The target is a FadR/GntR family transcriptional regulator from an unclassified Streptomyces.

Target sequence: MAIGRTTLSQHVAQEIIGEIKLRGLRAGDEIPAEAELAERHGVNRLDVREAIRTLVACGALILSQGKRARVAVPAPAVLEQILDFRLSQNSMDLADLLDTRRVIEAELARRAAVRRGAGEGSMTEVDRALATMGHAVGEPEAFIAADLAFHQAVAELAASGPFSFVLTAMNGILLDSRRASYHGRERRGRVRKPRAMRTGASPTRSPVATGIARPRP

Starting minibinder sequence: MTQEEVKESYEAMKKALHKYVDERAKEMTPEEKKLRLKDVDVNLETIFTYQMKVAKIDEKKKKKKKKK

Computed backbone of the complex, before any changes:
């Protein structure tokens, strides 16, 4: 049975992850050199290099100039990109994503409240955000900013990594949707935004209508 | 905050934010309005859940102190 090059590099990527786990390597730790990995797994260096690129793309590794790749923890932005693309293809809708967020946030809120009652963690950011929201009830933009800070602070106080990871990815998409609602429907056809400023596409059915990207007040 | 204060805060926030959305509704399709109201409600429900649980925990602590 023949294994294609893409299949082989996927297998090598899984072996590298397994080795990271077996050796107890943490974020910041270097993995073995490409030549060593190639020899150990009986593959050529091109397959190892492709496997490393795959792991970098999913955020499990970080490349450094002139140095071996290092273990990393994938950021929520990786998941956000996946969810954004699925929304753009109508394979899920934004209302269903909000329902999922409701369930996760309710549990995080409960865990955070329990930890607060036990005196665990810091309440500073939660209390600050709540106070700001209370003063901003008549000022929706200020409320939205404080609401975002509240949700982040609650997630941190709850100390649930998996829920926080998923929620952060969803909030990136939902934040963009909230801002688009204030300015009417906004097209996401522009591709020249810097990486740091990238926003997700609207989940509506989005045929190219005009090409104008400015929102309509 | 007491449980009653949390409920009052929730209702005030909900009323104000729903009013804000309604004032902007002419700039939205009906579907956009629905989604925006749902987003507001999810956000408020999270705040309410947190504050209510905190208030209930605080009330249990006060009852235990009074029984001493």
């Amino acid at each position: 049975m023949a294994i294609g090059r893409t299949t082989l590099s996927q297998h090598v990527a899984q072996e590298i992850i397994g080795e990271i786990k077996l050796r107890g390597l943490r974020a910041g730790d270097e993995i073995p050199a490409e030549a060593e990995l190639a020899e150990r797994h009986g593959v050529n260096r091109l397959d190892v290099r492709e496997a490393i690129r795959t792991l970098v793309a999913c955020g499990a590794l970080i490349l450094s100039q002139g140095k071996r790749a290092r273990v990393a923890v994938p950021a929520p932005a990786v998941l956000e990109q996946i969810l954004d693309f699925r929304l753009s293809q109508n394979s899920m809708d934004l209302a269903d994503l909000l329902d999922t967020r409701r369930v996760i946030e309710a549990e995080l809120a409960r865990r955070a409240a329990v930890r607060r009652g036990a005196g665990e963690g810091s309440m500073t950011e939660v209390d600050r955000a709540l106070a700001t929201m209370g003063h901003a009830v008549g000022e929706p933009e200020a409320f939205i900013a404080a609401d975002l800070a509240f949700h982040q602070a609650v997630a941190e106080l709850a100390a649930s990594g998996p829920f926080s990871f998923v929620l952060t990815a969803m909030n990136g998409i939902l934040l963009d949707s909230r801002r688009a609602s204030y300015h009417g429907r906004e097209r996401r056809g522009r591709v020249r935004k810097p990486r740091a400023m990238r926003t997700g596409a609207s989940p509506t059915r989005s045929p190219v209508a005009t090409g104008i990207a400015r929102p309509r007040p | 905050m007491t449980q009653e204060e949390v409920k009052e805060s929730y209702e005030a926030m909900k009323k104000a934010l729903h009013k804000y959305v309604d004032e902007r509704a002419k700039e939205m399709t009906p579907e956009e309005k629905k989604l925006r109201l749902k987003d507001v409600d999810v956000n408020l429900e999270t705040i309410f859940t947190y504050q209510m649980k905190v208030a209930k925990i605080d009330e249990k602590k006060k009852k235990k102190k009074k029984k001493k």

All structures and changes in binding described here come from prediction, not measurement.

The first variant changes T to P at position 49 of the binder, and the calculation strongly disfavors it. In the starting design, which serves as the parent, T49 lies in helix 2 against target A109. With proline, no reliable binding pose emerges, probably because a residue without a backbone amide hydrogen disrupts the helix.

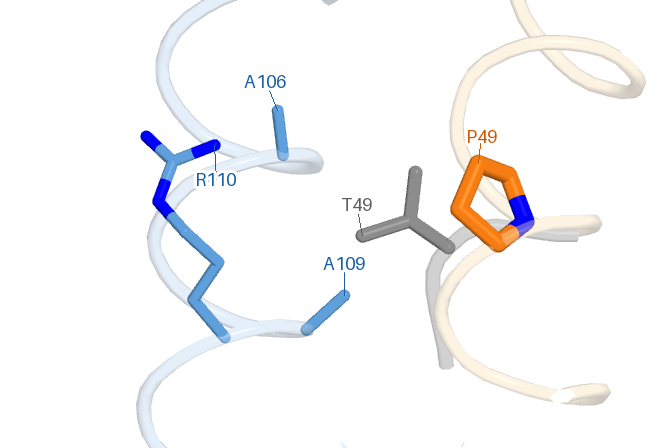
T to P at position 49, with the old side chain in gray, the new one in orange, and target A106, A109 and R110 in blue. Here and below, any dashes link polar atoms that lie close in one sampled model; the description keeps to bonds found in a majority of the models.

With E to V at position 27 and R to I at position 36, the modelled interface deteriorates sharply. Both parent residues meet target Y182, E27 glancingly from helix 1 and R36 more closely from helix 2. The variant trades these charges for branched hydrophobic groups and cannot be placed with confidence, leaving the responsible edit unknown.

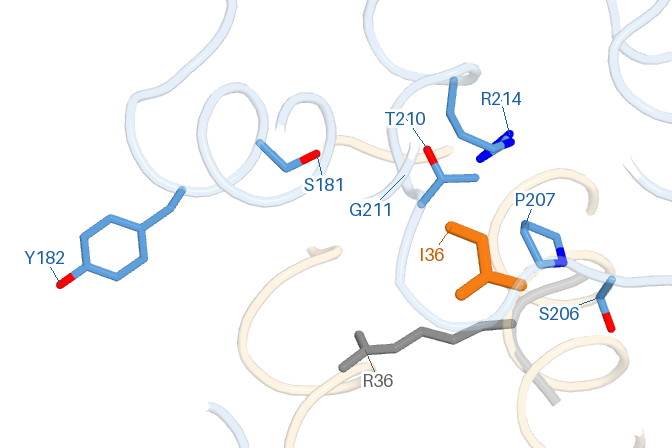
R to I at position 36, shown with target residues including S181, Y182 and R214.

V to F at position 54 together with K to P at position 61 is heavily disfavored. The parent's V54 rests against target A113 and R116, while its K61 hydrogen-bonds to the backbone of target G117. No dependable complex is predicted for the variant. The ring may crowd its site, the proline may distort helix 2, or both.

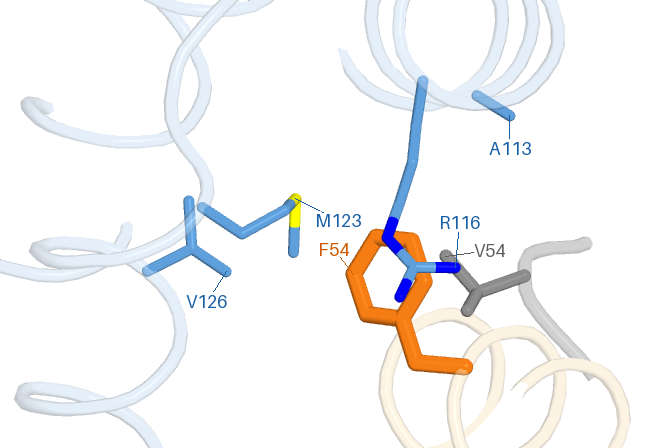
V to F at position 54, beside target A113, R116, M123 and V126.

Changing Y to V at position 50 causes a large deterioration of the modelled interface. Binder Y50 nestles among target A112, A113, V126, L130 and F150 and hydrogen-bonds to target R116. Valine has neither the reach nor the hydroxyl, and this edit alone leaves the pose uncertain, suggesting that the tyrosine is an anchor.

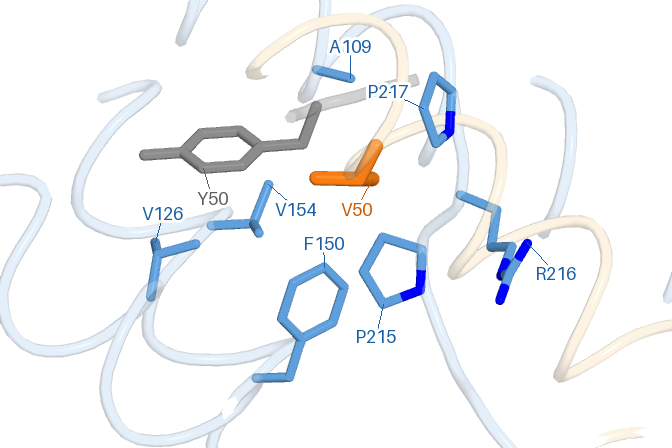
Y to V at position 50, with target residues including A109, V126, F150 and V154.

The next variant pairs L to V at position 17 with N to K at position 43, and is strongly disfavored. In the parent, L17 touches target F143, and N43 hydrogen-bonds to target R101, D147 and R178. The variant has no reliable placement. A lysine near those arginines could be repelled, but its effect cannot be separated from the shortening at position 17.

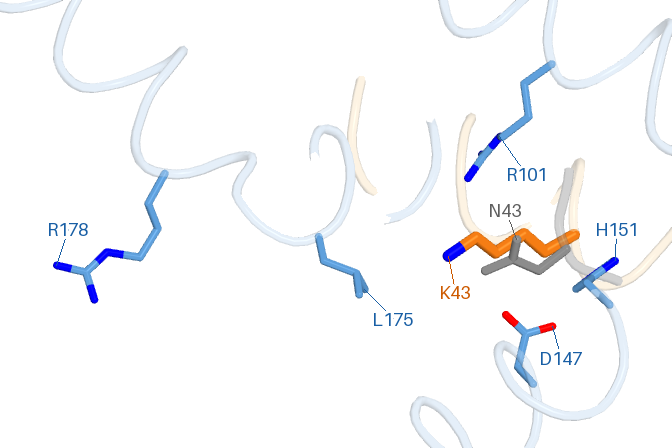
N to K at position 43, among target R101, D147, H151, L175 and R178.

With T to V at position 49, the modelled interface improves. Valine keeps the contact with target A109, the pose shifts, and binder E45 now also leans against target R102. Valine is shaped like threonine but has a methyl in place of the hydroxyl, which plausibly suits the nonpolar alanine while sparing the backbone the disruption of proline. This variant becomes the parent.

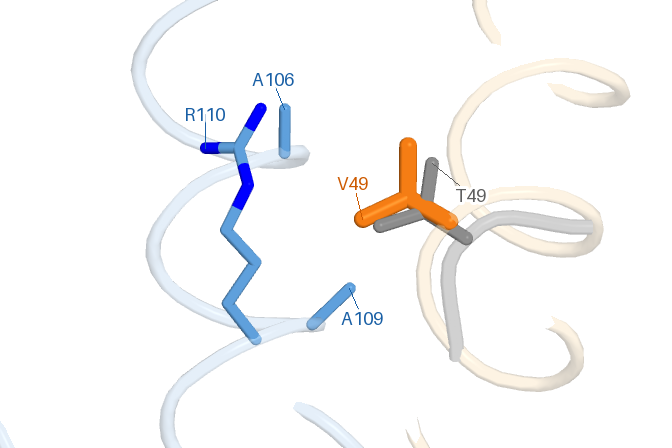
T to V at position 49, facing target A106, A109 and R110.

The calculation strongly disfavors R to K at position 36 combined with I to K at position 47. In this parent R36 has no consistent target partner, whereas I47 sits against target M133 and F150. The variant yields no trustworthy pose. Placing a charge on that hydrophobic patch is the likelier cause, though the edits are not tested separately.

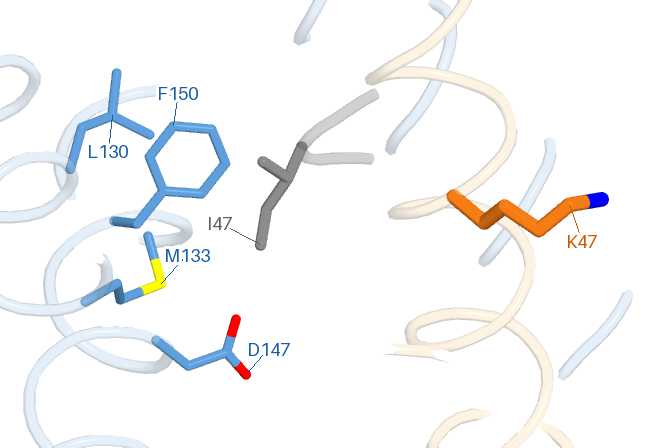
I to K at position 47, with the variant laid onto the parent's pose beside target L130, M133, D147 and F150.

Y to Q at position 20, made with D to E at position 39, is favored by the calculation. On helix 1, position 20 exchanges packing against target P140 for a hydrogen bond to the backbone of target V137. On helix 2, position 39 gives up a salt bridge to target R101 in this model, and the longer glutamate lies against target L98. Either exchange could account for the gain, and both edits pass into the new parent.

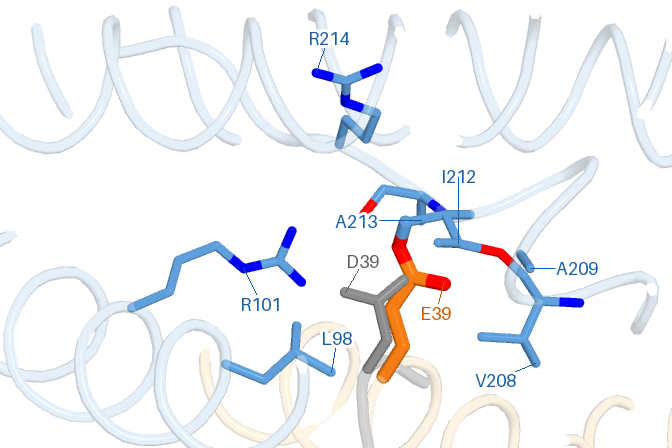
D to E at position 39, with target residues including L98 and R101.

When A to G at position 16 accompanies Q to I at position 51, the modelled interface deteriorates greatly. The parent's A16 grazes target V137, and its Q51 meets target L130. The variant adopts a different pose, with G16 just reaching target V103 and I51 on target P162, F163 and V166. Glycine may loosen helix 1, or isoleucine may prefer a competing hydrophobic patch.

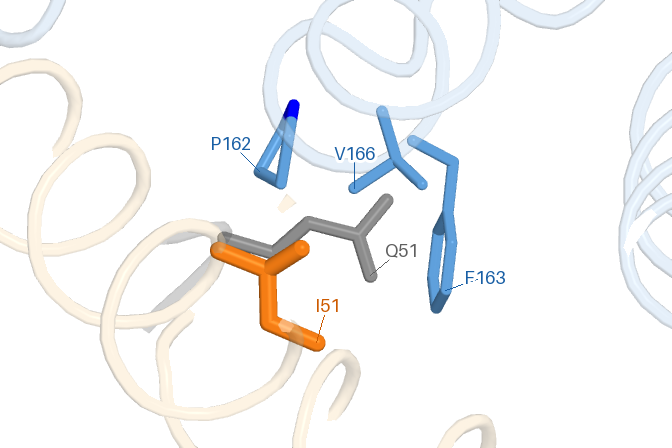
Q to I at position 51, with the parent laid onto the new pose near target P162, F163 and V166.

A variant carrying R to H at position 36 and V to F at position 42 is heavily disfavored. H36 only brushes target G211, where the arginine had no stable contact. F42 extends valine's contact with target R102 to target R101 and E105, but binder L35 loses target L94 and A95, and binder K38 also loses that alanine. The bulky ring may lever this part of helix 2 away.

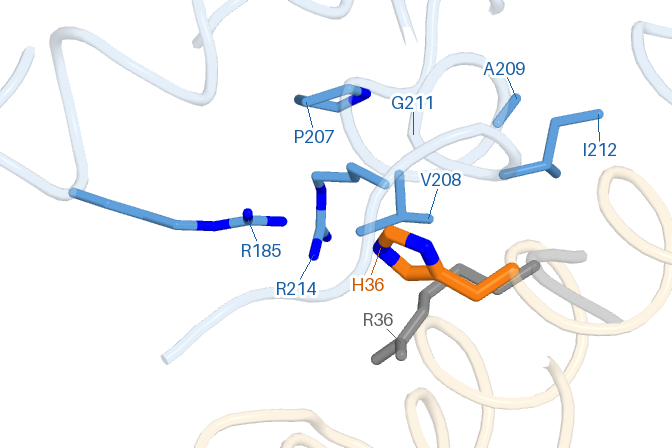
R to H at position 36, with target residues including R185, G211 and R214.

E to D at position 32 plus Q to Y at position 51 also brings a large deterioration in the model. D32 skims target S181, whereas E32 had no regular partner. Y51 keeps target L130, adds target M123 and hydrogen-bonds to target D127. As the pose shifts, gains appear elsewhere, including a salt bridge from binder E39 to target R101, but binder L35, N43 and I47 lose their packing against target A95, D147 and M133, respectively. Those losses may outweigh the additions.

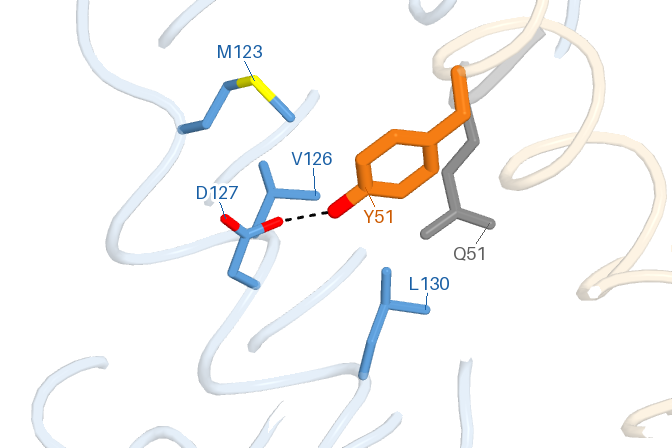
Q to Y at position 51, next to target M123, V126, D127 and L130.

The calculation favors L to R at position 44 combined with K to G at position 53. L44 made no lasting contact, but R44 lies against target F143, forms a salt bridge with target D147 and hydrogen-bonds to target Y182. Glycine retains only a trace of the lysine's contact with target A113. Elsewhere, binder L17, R24 and R36 gain contacts with target Y182, S181 and S177, respectively, while binder N43 loses target D147 and binder Q51 loses target L130. Arginine's fit to a site both aromatic and acidic is the likelier explanation, although glycine may contribute. Both edits are carried into the parent.

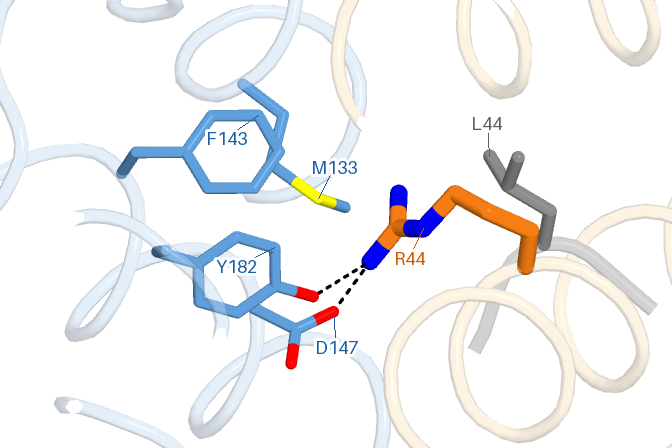
L to R at position 44, among target M133, F143, D147 and Y182.

After G to P at position 53, the modelled interface deteriorates severely. Binder G53 hardly reaches target A113, so there is little direct contact to lose, yet the variant cannot be reliably positioned. As at position 49, proline probably disturbs helix 2 close to binder Y50.

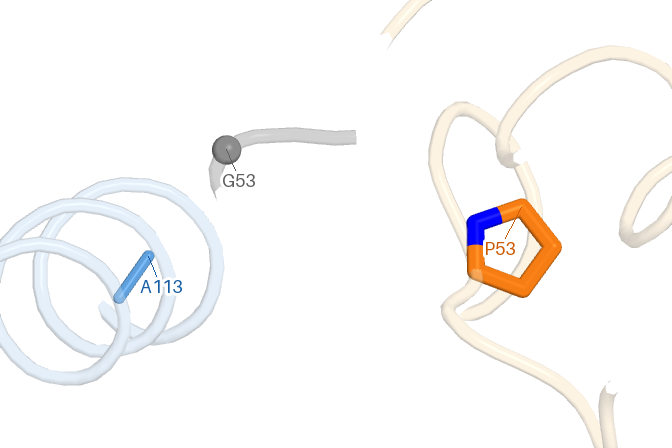
G to P at position 53, with the variant laid onto the parent's pose beside target A113.

R to H at position 36, this time with N to F at position 43, is strongly disfavored. The parent's R36 now hydrogen-bonds to target S177 and rests on target A180 and S181, and histidine keeps none of this. F43 replaces hydrogen bonds to target R101 and Y182 with packing against the charged target D147, seemingly a poor match for a nonpolar ring. The pose shifts and binder L17 and R24 lose contacts too. Either edit could be costly.

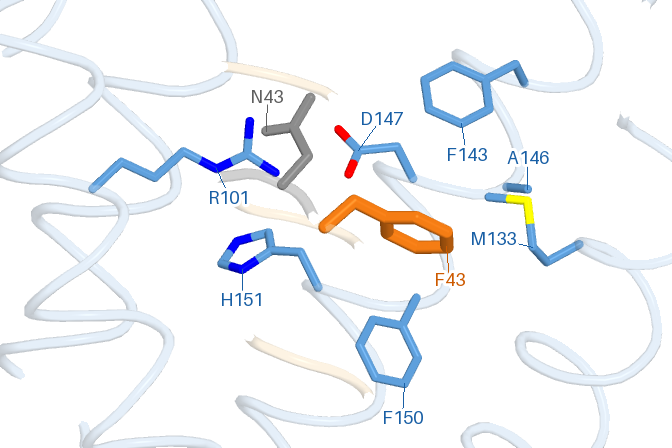
N to F at position 43, with target residues including R101, F143, D147 and F150.

With M to N at position 13 and R to L at position 44, the modelled interface deteriorates, though less drastically. N13 loses the methionine's packing against target V137 and F143, and L44 gives up the arginine's contacts with target F143, D147 and Y182. In the shifted pose, binder L17 and R24 again lose contacts. This fits a useful role for R44, but the loss of M13 could matter as well.

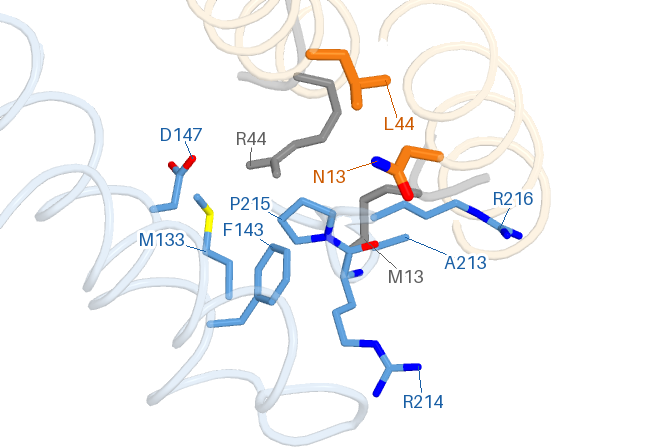
R to L at position 44 and M to N at position 13, with target residues including M133, F143 and D147.

E to D at position 32 with V to I at position 54 is neither favored nor disfavored, and the parent stays. Position 32 swaps a faint contact with target R216 for one with target S181, while I54 meets target A113 and R116 as valine did. The pose shifts, binder R36 gains target R178, and binder L17 and R24 lose contacts without evident net cost. The tolerance of D32 here hints that Y51 was the problem in their earlier pairing, although the parent differs.

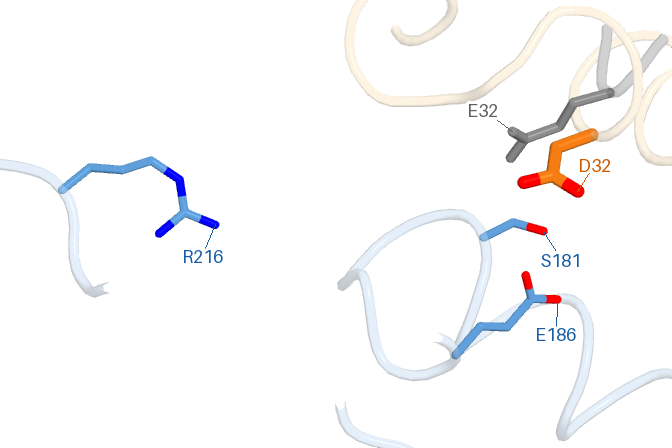
E to D at position 32, near target S181, E186 and R216.

Changing L to M at position 17 leaves the modelled interface about as good as before, and the edit is not kept. Methionine holds on to target F143 but not target Y182. Other contacts rearrange: binder R24 picks up target Y182 and binder N43 regains a hydrogen bond to target D147, while binder E39 loses one to target S177. Either hydrophobic side chain appears adequate here.

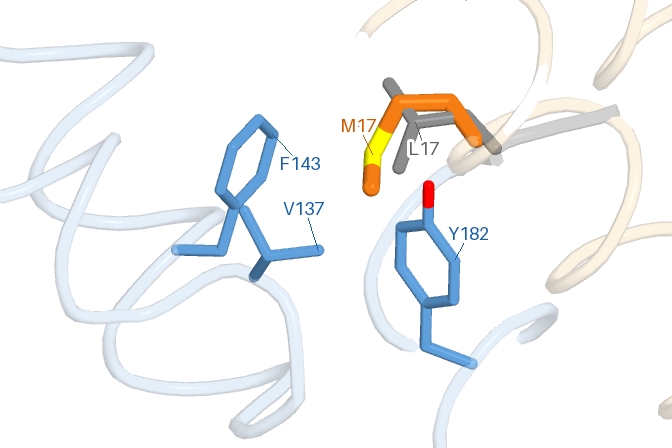
L to M at position 17, beside target V137, F143 and Y182.

V to R at position 42 is strongly disfavored by the calculation. Valine simply rests against target R102. Arginine adds salt bridges to target E105 and D147 and a hydrogen bond to target H151, but brings its charge close to target R101 and R178. The pose shifts, and binder R24, L35 and R36 lose contacts with target S181, L94 and S177, respectively. Repulsion may contribute, and the earlier phenylalanine variant suggests that bulk is also unwelcome.

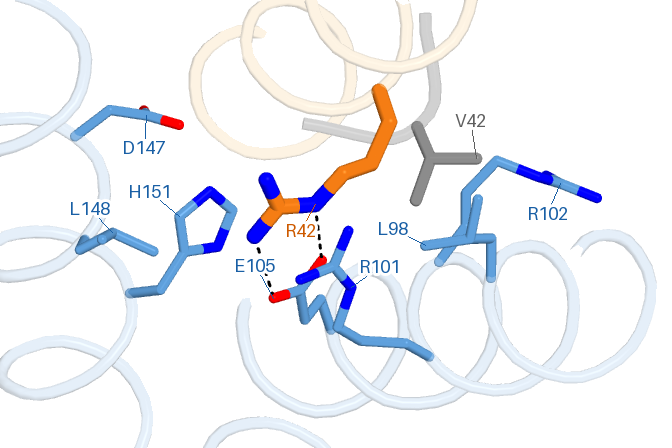
V to R at position 42, with target residues including R101, R102, E105, D147 and H151.

The best design overall is the parent carrying Y to Q at position 20, D to E at position 39, L to R at position 44, T to V at position 49 and K to G at position 53. The calculation favors it greatly over the start, and its interface is predicted with confidence.

Final sequence: MTQEEVKESYEAMKKALHKQVDERAKEMTPEEKKLRLKEVDVNRETIFVYQMGVAKIDEKKKKKKKKK

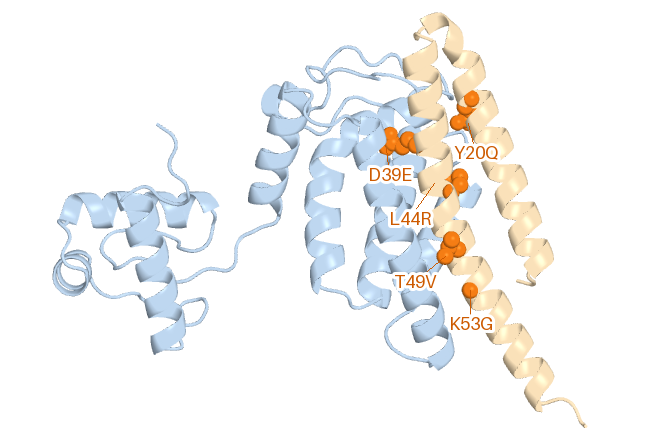
The whole final complex, with the target in pale blue, the binder in pale orange and side chains that differ from the start as orange spheres.

The predictions favor a binder that lays an unbroken helix 2 across both the hydrophobic and the charged parts of this site. On the hydrophobic side, they favor tyrosine at position 50, reaching target V126, F150 and V154 and hydrogen-bonding to target R116. Aliphatic residues support it: binder I47 on target M133 and F150, binder V49 on target A109 and R110, and valine or isoleucine at position 54 on target A113 and R116.

On the charged side, the favored design matches polar partners closely. Binder K38, E39, R44 and E45 form salt bridges with target D99, R101, D147 and R102, respectively. Binder N43 hydrogen-bonds to target R101 and Y182, binder T46 to target E105, and binder R36 to target S177. A compact valine at position 42 appears to let binder L35 stay seated on target L94 and A95. From helix 1, M13 and leucine or methionine at position 17 cover target F143, while binder R24 reaches the backbone of target A180 and S181. Binder Q20 and G53 make no substantial contact in the final model and each arrived with another edit, so their own value is unresolved.

The predictions disfavor proline within helix 2, trimming position 50 to valine, and a large side chain at position 42. On the weaker evidence of paired edits, they also argue against lysine at position 47, lysine or phenylalanine at 43, and isoleucine or tyrosine at 51. They tend not to reward a side chain whose new contacts come at the expense of the seating of helix 2.